Researcher: The target is a DUF4864 domain-containing protein from Cyanophyceae: MLISDSDRATIRSVVEQQLQAFQKDDAAGAFAFASPGIQQQFRTAENFMHMVKIAYEAVYRPRSVLFENLATVEGIPAQPVLLLDSEGIPIRAIYLMEKQFDNSWRINGCYLVSLTA

The starting binder is a nanobody: QLQLVESGGGLVQAGGSLRLSCTASGFIHVMGWFRQGPGKEREFVASIRWSSGKTRYADSVKGRFTISRDNAKNTLYLQMNSLKSEDTAVYYCAAFEGYDSTTTSLKLYWGKGTRVTVSS

Predicted complex (target, then binder):
């Protein structure tokens, strides 16, 4: 799959804005960047925020954020981001991106990969 | 995929107790309980991180409800004490699947729900 430089910038901006929304405890703002499929699964922004806080603490309150090169996972654009959690433990978040029919991008998945055993 | 089966709902007098269970198939990252009262949106009750046992509670249930898990049985519990009429709801088990010890996903699975009715 070919991803334009404009698409790379837009994808990074989407992920950055969701991370910023978590920093502000803006549940509605963070939820708005999720794809329709993710929104349907969580049902409400409040449900989404509660589950992210327990399941994905490094995404909720990273001490450090480093964007890695945009990649592809099974043909899907994937944005890896290296995070440090509240204890300084590194975790790689892999954001699966979905292009909308209006050419905007939304987050359609996120895998957390532990970098320590 | 991940299957969730709740049990333990029923009718109970205010001030009473009830214990809910939810059995999961597969690897679990996080499980939790949500509830939906009549005419209301589904709301968070409690959650537990499977590996560490770390918990979170909604303010409305702190001190009255205890979430726990049994790793060997792959089962989530909710001990509900000092029940009030406002606790009347359908209680849903929810889970994030784990792929292995290092990888998890944001895909949320829901159970069918179990009804709890608290009478005065």
């Amino acid at each position: 799959m070919l991803i334009s430089d404009s698409d790379r910038a837009t994808i990074r901006s989407v992920v950055e804005q969701q991370l910023q929304a978590f920093q502000k405890d803006d549940a509605a703002g963070a939820f708005a960047f999720a794809s329709p499929g993710i929104q349907q699964q969580f049902r409400t922004a409040e449900n989404f925020m509660h589950m992210v806080k327990i399941a994905y603490e490094a995404v909720y309150r990273p001490r450090s954020v480093l964007f890695e090169n945009l990649a592809t996972v099974e043909g899907i654009p994937a944005q890896p981001v290296l995070l440090l959690d509240s204890e300084g433990i590194p975790i790689r978040a892999i954001y699966l991106m979905e292009k909308q029919f209006d050419n905007s991008w939304r987050i359609n998945g996120c895998y957390l990969v532990s970098l320590t055993a | 995929q991940l299957q969730l089966v709740e049990s333990g709902g029923g009718l109970v007098q205010a001030g009473g107790s009830l214990r809910l269970s939810c059995t999961a198939s597969g690897f679990i990252h996080v499980m939790g309980w949500f509830r939906q009262g009549p005419g209301k949106e589904r709301e968070f009750v409690a959650s537990i991180r499977w590996s560490s046992g770390k918990t979170r509670y909604a303010d409305s249930v702190k001190g009255r409800f205890t979430i726990s898990r049994d790793n060997a049985k792959n089962t989530l519990y909710l001990q509900m004490n000092s029940l009030k009429s406002e606790d009347t709801a359908v209680y849903y088990c929810a889970a994030f699947e784990g792929y292995d010890s290092t990888t998890t996903s944001l895909k949320l699975y829901w159970g069918k729900g179990t009804r709890v009715t608290v009478s005065s």

Where do they meet?

Modeller: The site combines a helical face of the target, including Q41, F42, M51, I54 and A55, with a strand running through C110, Y111 and L112. The nanobody covers the helices and pairs its long CDR3 loop with the strand. Numbering is sequential along each chain, not by an antibody scheme. All structures and outcomes here are computed predictions about the interface, not measurements. Each design is built on, and compared with, the best so far, the incumbent.

Researcher: What does R49M do in the binder?

Modeller: It is predicted to weaken binding. R49 hydrogen-bonds to the backbone of target I54, which a methionine side chain cannot do. That may be the cost, but the variant has no reliable pose to inspect.

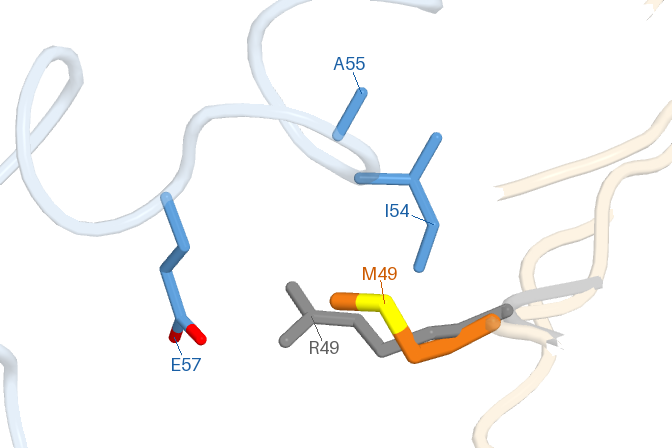
R49M near target I54, A55 and E57, with the old side chain gray, the new one orange and target residues blue. These views use one predicted model apiece and draw its polar contacts as dashes; the discussion ignores those that don't recur across predictions.

Researcher: And F96I, at the base of CDR3?

Modeller: Predicted binding is greatly improved, and this becomes the incumbent. Phenylalanine touches target F42, M51 and A55, whereas isoleucine rests only against M51. Fewer contacts do not explain a gain, though the ring may be too bulky for this spot.

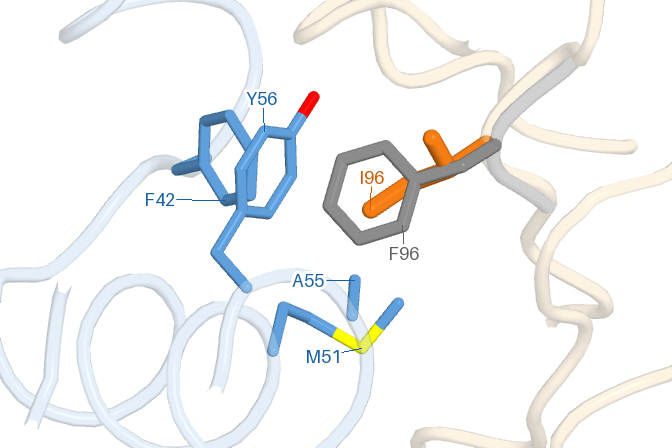
F96I beside target F42, M51, A55 and Y56.

Researcher: How does T55R+L108Y fare?

Modeller: The pair is predicted to be severely damaging. Binder T55 only grazes target I54, while L108 lies against target Q41 and F42. The variant cannot be placed with confidence, and this design alone cannot separate the substitutions.

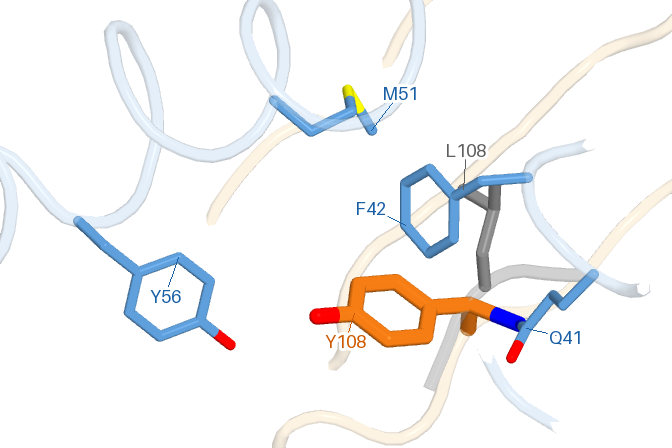
L108Y among target Q41, F42, M51 and Y56.

Researcher: What about S105L?

Modeller: Predicted binding is essentially unchanged, so serine stays. Either residue touches target Y111 and hydrogen-bonds to target Y56 through its backbone, a bond that needs no particular side chain.

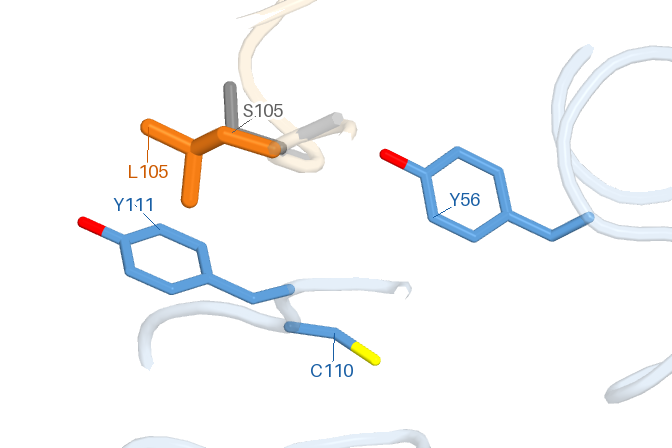
S105L with target Y56, C110 and Y111.

Researcher: What happens with L108W?

Modeller: It is predicted to destabilize the complex greatly. Leucine sits against target Q41 and F42, and with tryptophan no dependable pose emerges. The double ring plausibly does not fit there.

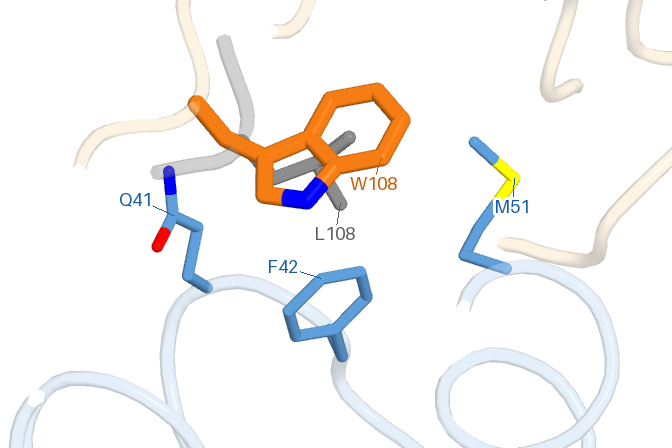
L108W near target Q41, F42 and M51.

Researcher: And I96V?

Modeller: Predicted binding is reduced. Valine, one carbon smaller, touches target Y56 instead of M51. Binder F44 gains contact with target I54, but R49 stops packing there, L108 leaves target Q41, and K54 loses its salt bridge to target E57. Since phenylalanine also trails isoleucine, an intermediate size seems to suit position 96.

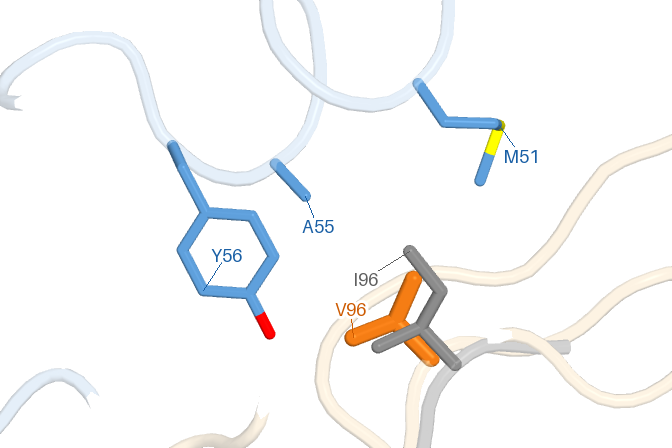
I96V beside target M51, A55 and Y56.

Researcher: What does H29A do, in CDR1?

Modeller: It is predicted to be damaging. Histidine lies against target A55 and hydrogen-bonds to its backbone. Alanine keeps no lasting contact, probably because it lacks both the reach and the polar group.

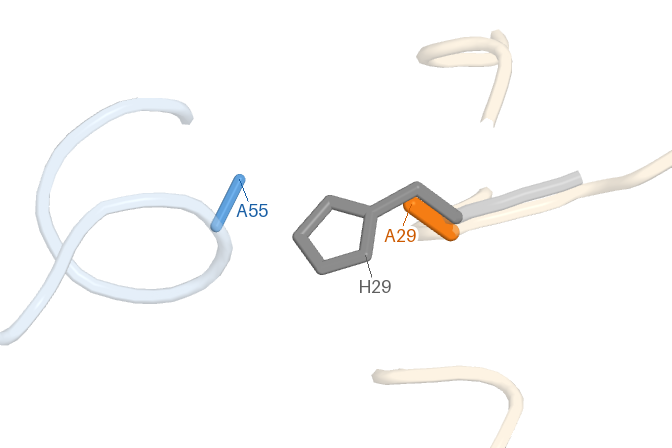
H29A next to target A55.

Researcher: How about S52D+T104V?

Modeller: Together they are predicted to strengthen binding, and both enter the incumbent. Position 52 has no persistent target contact before or after. V104 keeps threonine's backbone pairing with target L112 but no longer packs against it. Binder R49 gains a salt bridge to target E57, which may help, although neither substitution can be credited alone.

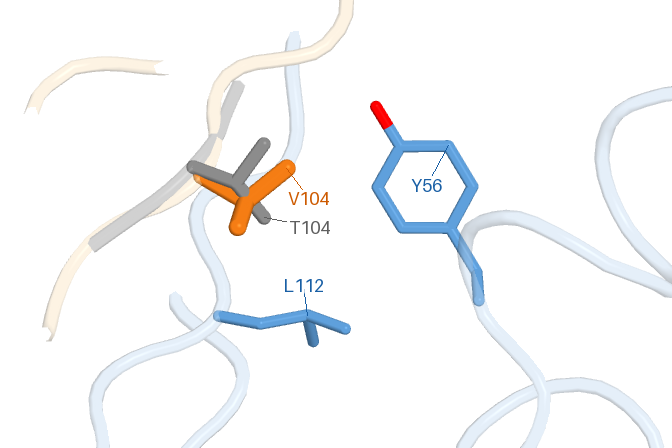
T104V with target Y56 and L112.

Researcher: And I48L?

Modeller: It is predicted to be tolerated, without a gain, so I48 stays. Both isomers only brush target I54, so their branching probably matters little.

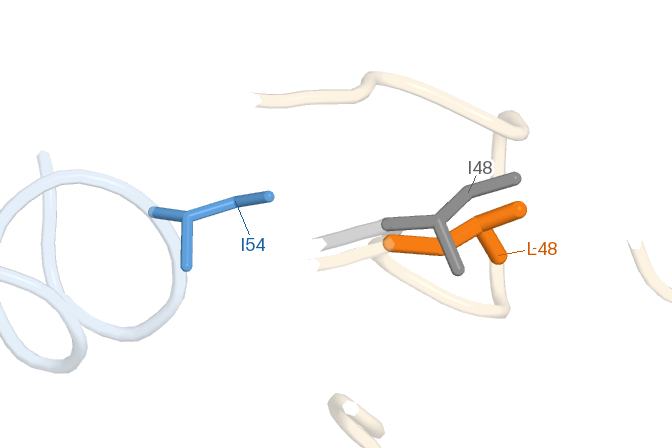
I48L near target I54.

Researcher: What comes of L108H?

Modeller: Predicted binding is sharply reduced. Leucine contacts target Q41 and F42, and its backbone hydrogen-bonds to Q41. Histidine retains only F42, while binder W110 comes to rest on both residues. A flat, polar ring appears a poor replacement for a branched hydrocarbon here.

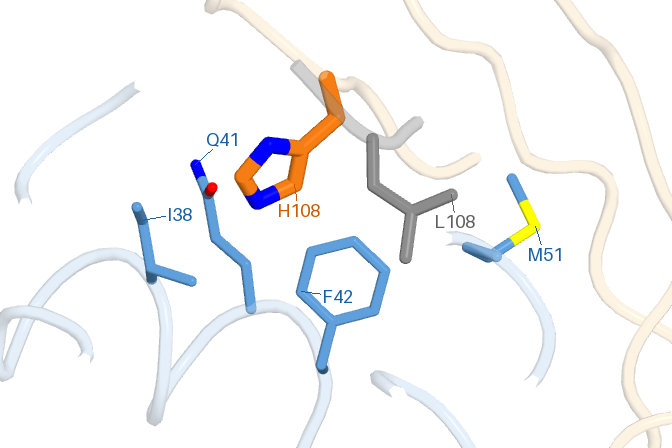
L108H among target I38, Q41, F42 and M51.

Researcher: And L106M+L108G?

Modeller: This design is predicted to weaken binding greatly, and its pose is unreliable. In the incumbent, L106 nestles against target I38, F42 and Y56, and L108 against Q41 and F42. Glycine removes a side chain from this largely hydrophobic patch, a plausible cost, but methionine's share is unknown.

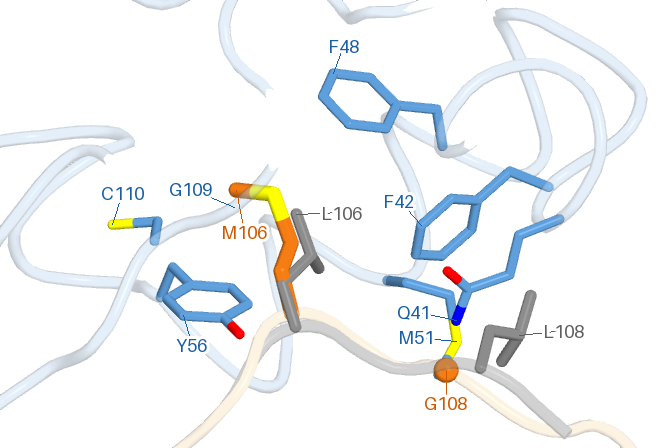
L106M+L108G with target Q41, F42, F48, M51, Y56 and C110.

Researcher: What about V104Y+L106I?

Modeller: Predicted binding is about the same, and the incumbent stands. Y104 preserves the backbone pairing with target L112. I106 keeps target F42 and Y56 and trades I38 for G109 and C110, pairing with the C110 backbone. These shifts bring no net gain.

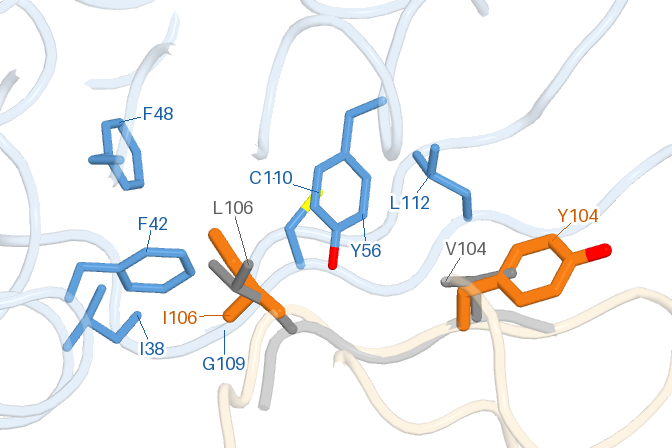
V104Y+L106I with target I38, F42, Y56, G109, C110 and L112.

Researcher: How does I96F+L106W do?

Modeller: It is predicted to destabilize the complex. F96 adds target F42, A55 and Y56 to M51, and W106 leaves F42 while reaching target F48, N108, G109 and C110. Binder R56 and Y99 also gain hydrogen bonds to target H50 and Y111, respectively. The added contacts do not account for the decline, though it agrees with the earlier preference for I96.

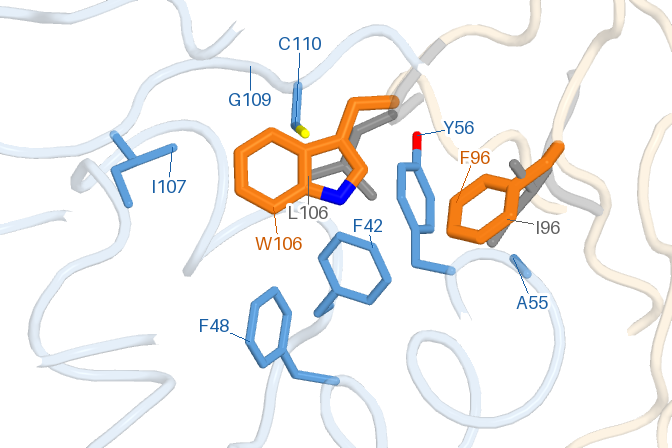
I96F+L106W among target F42, F48, A55, Y56, G109 and C110.

Researcher: And R56Y+S105L?

Modeller: Predicted binding is reduced. Tyrosine keeps arginine's contact with target I54 but loses K53, while L105 keeps serine's contacts. Binder S47 and R49 both let go of I54, including R49's hydrogen bond. As S105L was neutral earlier, R56Y is the likelier cause, even though it removes a positive charge close to target K53.

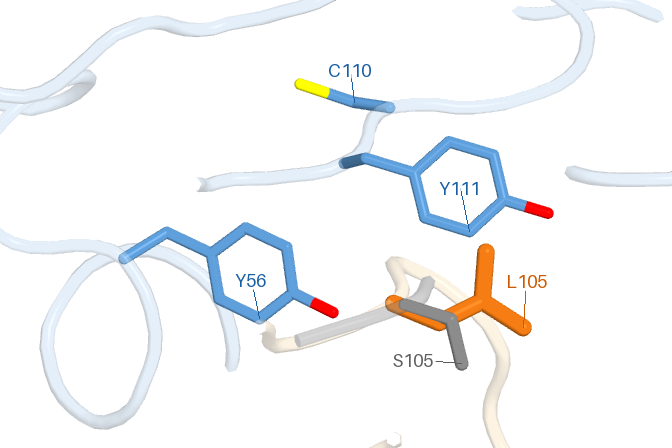
S105L beside target Y56, C110 and Y111.

Researcher: What does I96F+S105T give?

Modeller: The combination is predicted to be damaging. T105 keeps serine's contacts, F96 adds target F42 and A55, and binder V104 gains packing against target L112. The earlier single substitution at 96 makes the ring the likelier liability.

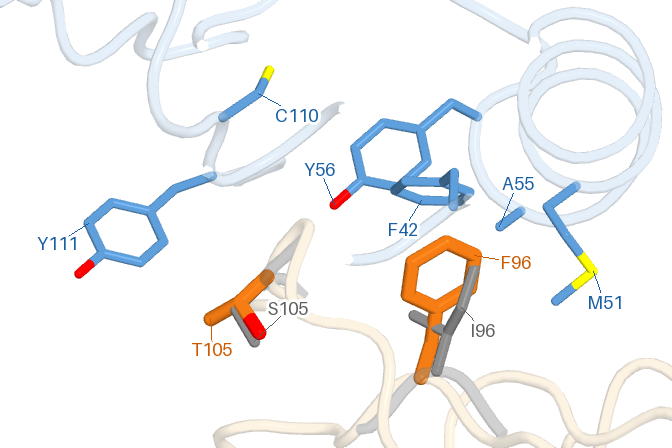
I96F+S105T with target F42, M51, A55, Y56 and Y111.

Researcher: And L108Y by itself?

Modeller: It is predicted to weaken binding markedly. Tyrosine keeps target F42 and reaches I38 but gives up Q41. Binder W110 also loses its hydrogen bond to Q41, and L106 its bond to target Y56. New contacts from R56 to target H50 and L106 to target Y111 evidently do not compensate. This substitution could suffice to explain the T55R+L108Y result.

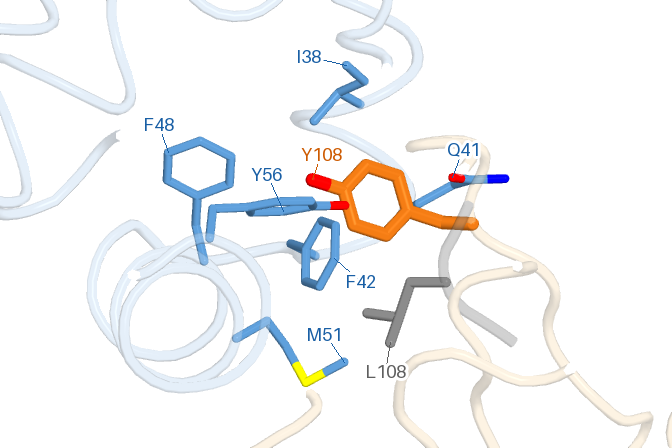
L108Y among target I38, Q41, F42, F48, M51 and Y56.

Researcher: What about T103I+S105L?

Modeller: The pair is predicted to stabilize the complex and joins the incumbent. T103 and S105 both touched target Y111. Now I103 packs against target L112 and pairs with its backbone, while L105 gives up the bond to target Y56, pairs with C110 and contacts V59, C110 and L112.

The loop appears to slide by one residue, as pairing with target S114 passes from binder T102 to S101. V104 picks up target Y111, and L106 target F48. Better hydrophobic packing may outweigh the loss of both salt bridges to target E57, from R49 and K54. S105L alone was neutral, but T103I is not isolated, so the gain may need both.

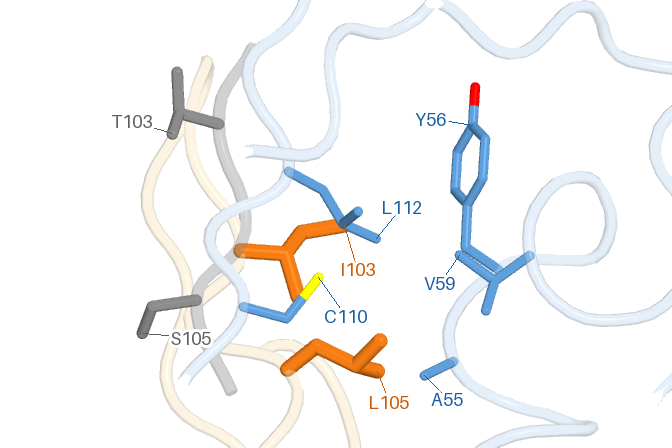
T103I+S105L near target A55, Y56, V59, C110 and L112, with the old binder overlaid on the new pose.

Researcher: And L108I?

Modeller: Predicted binding is practically unchanged, so leucine stays. Isoleucine keeps the backbone hydrogen bond to target Q41 and the F42 contact, adding packing against Q41 and M51. A branched aliphatic side chain of this size seems to be what fits.

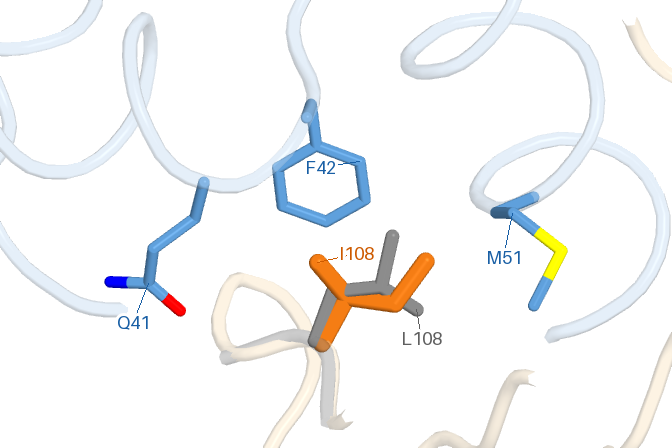
L108I beside target Q41, F42 and M51.

Researcher: Which design ranks highest overall?

Modeller: The one carrying S52D+F96I+T103I+T104V+S105L, with a confidently modelled interface and predicted binding far above the start. Its sequence is: QLQLVESGGGLVQAGGSLRLSCTASGFIHVMGWFRQGPGKEREFVASIRWSDGKTRYADSVKGRFTISRDNAKNTLYLQMNSLKSEDTAVYYCAAIEGYDSTIVLLKLYWGKGTRVTVSS

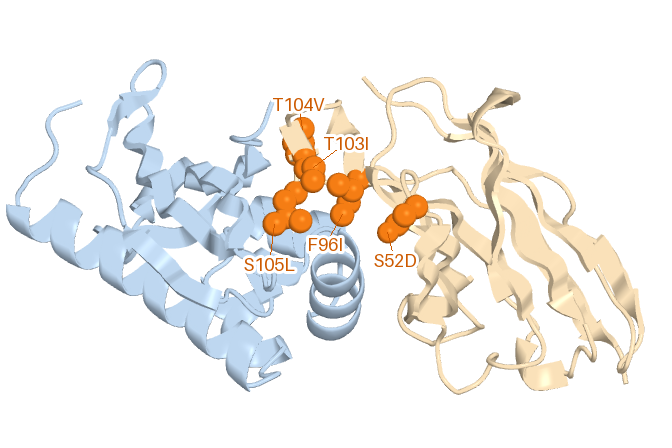
The whole final complex, with the target pale blue, the binder pale orange and side chains that differ from the start as orange spheres.

Researcher: So what does this target want from a binder?

Modeller: Against the helices, the predictions favor medium-sized aliphatic side chains: isoleucine at binder 96 on target M51, and leucine or isoleucine at 108 by target Q41 and F42. Along the strand, they favor backbone pairing from binder 101, 103 and 105, with hydrophobic I103 and L105 together and an aliphatic residue at 106. They also favor keeping binder H29 and R49, which hydrogen-bond to the backbone of target A55 and I54, and probably R56.

They disfavor rings at 108, probably glycine there too, and either phenylalanine or valine at 96. Bigger side chains can touch more of this target without improving predicted binding, so fit appears to matter more than reach.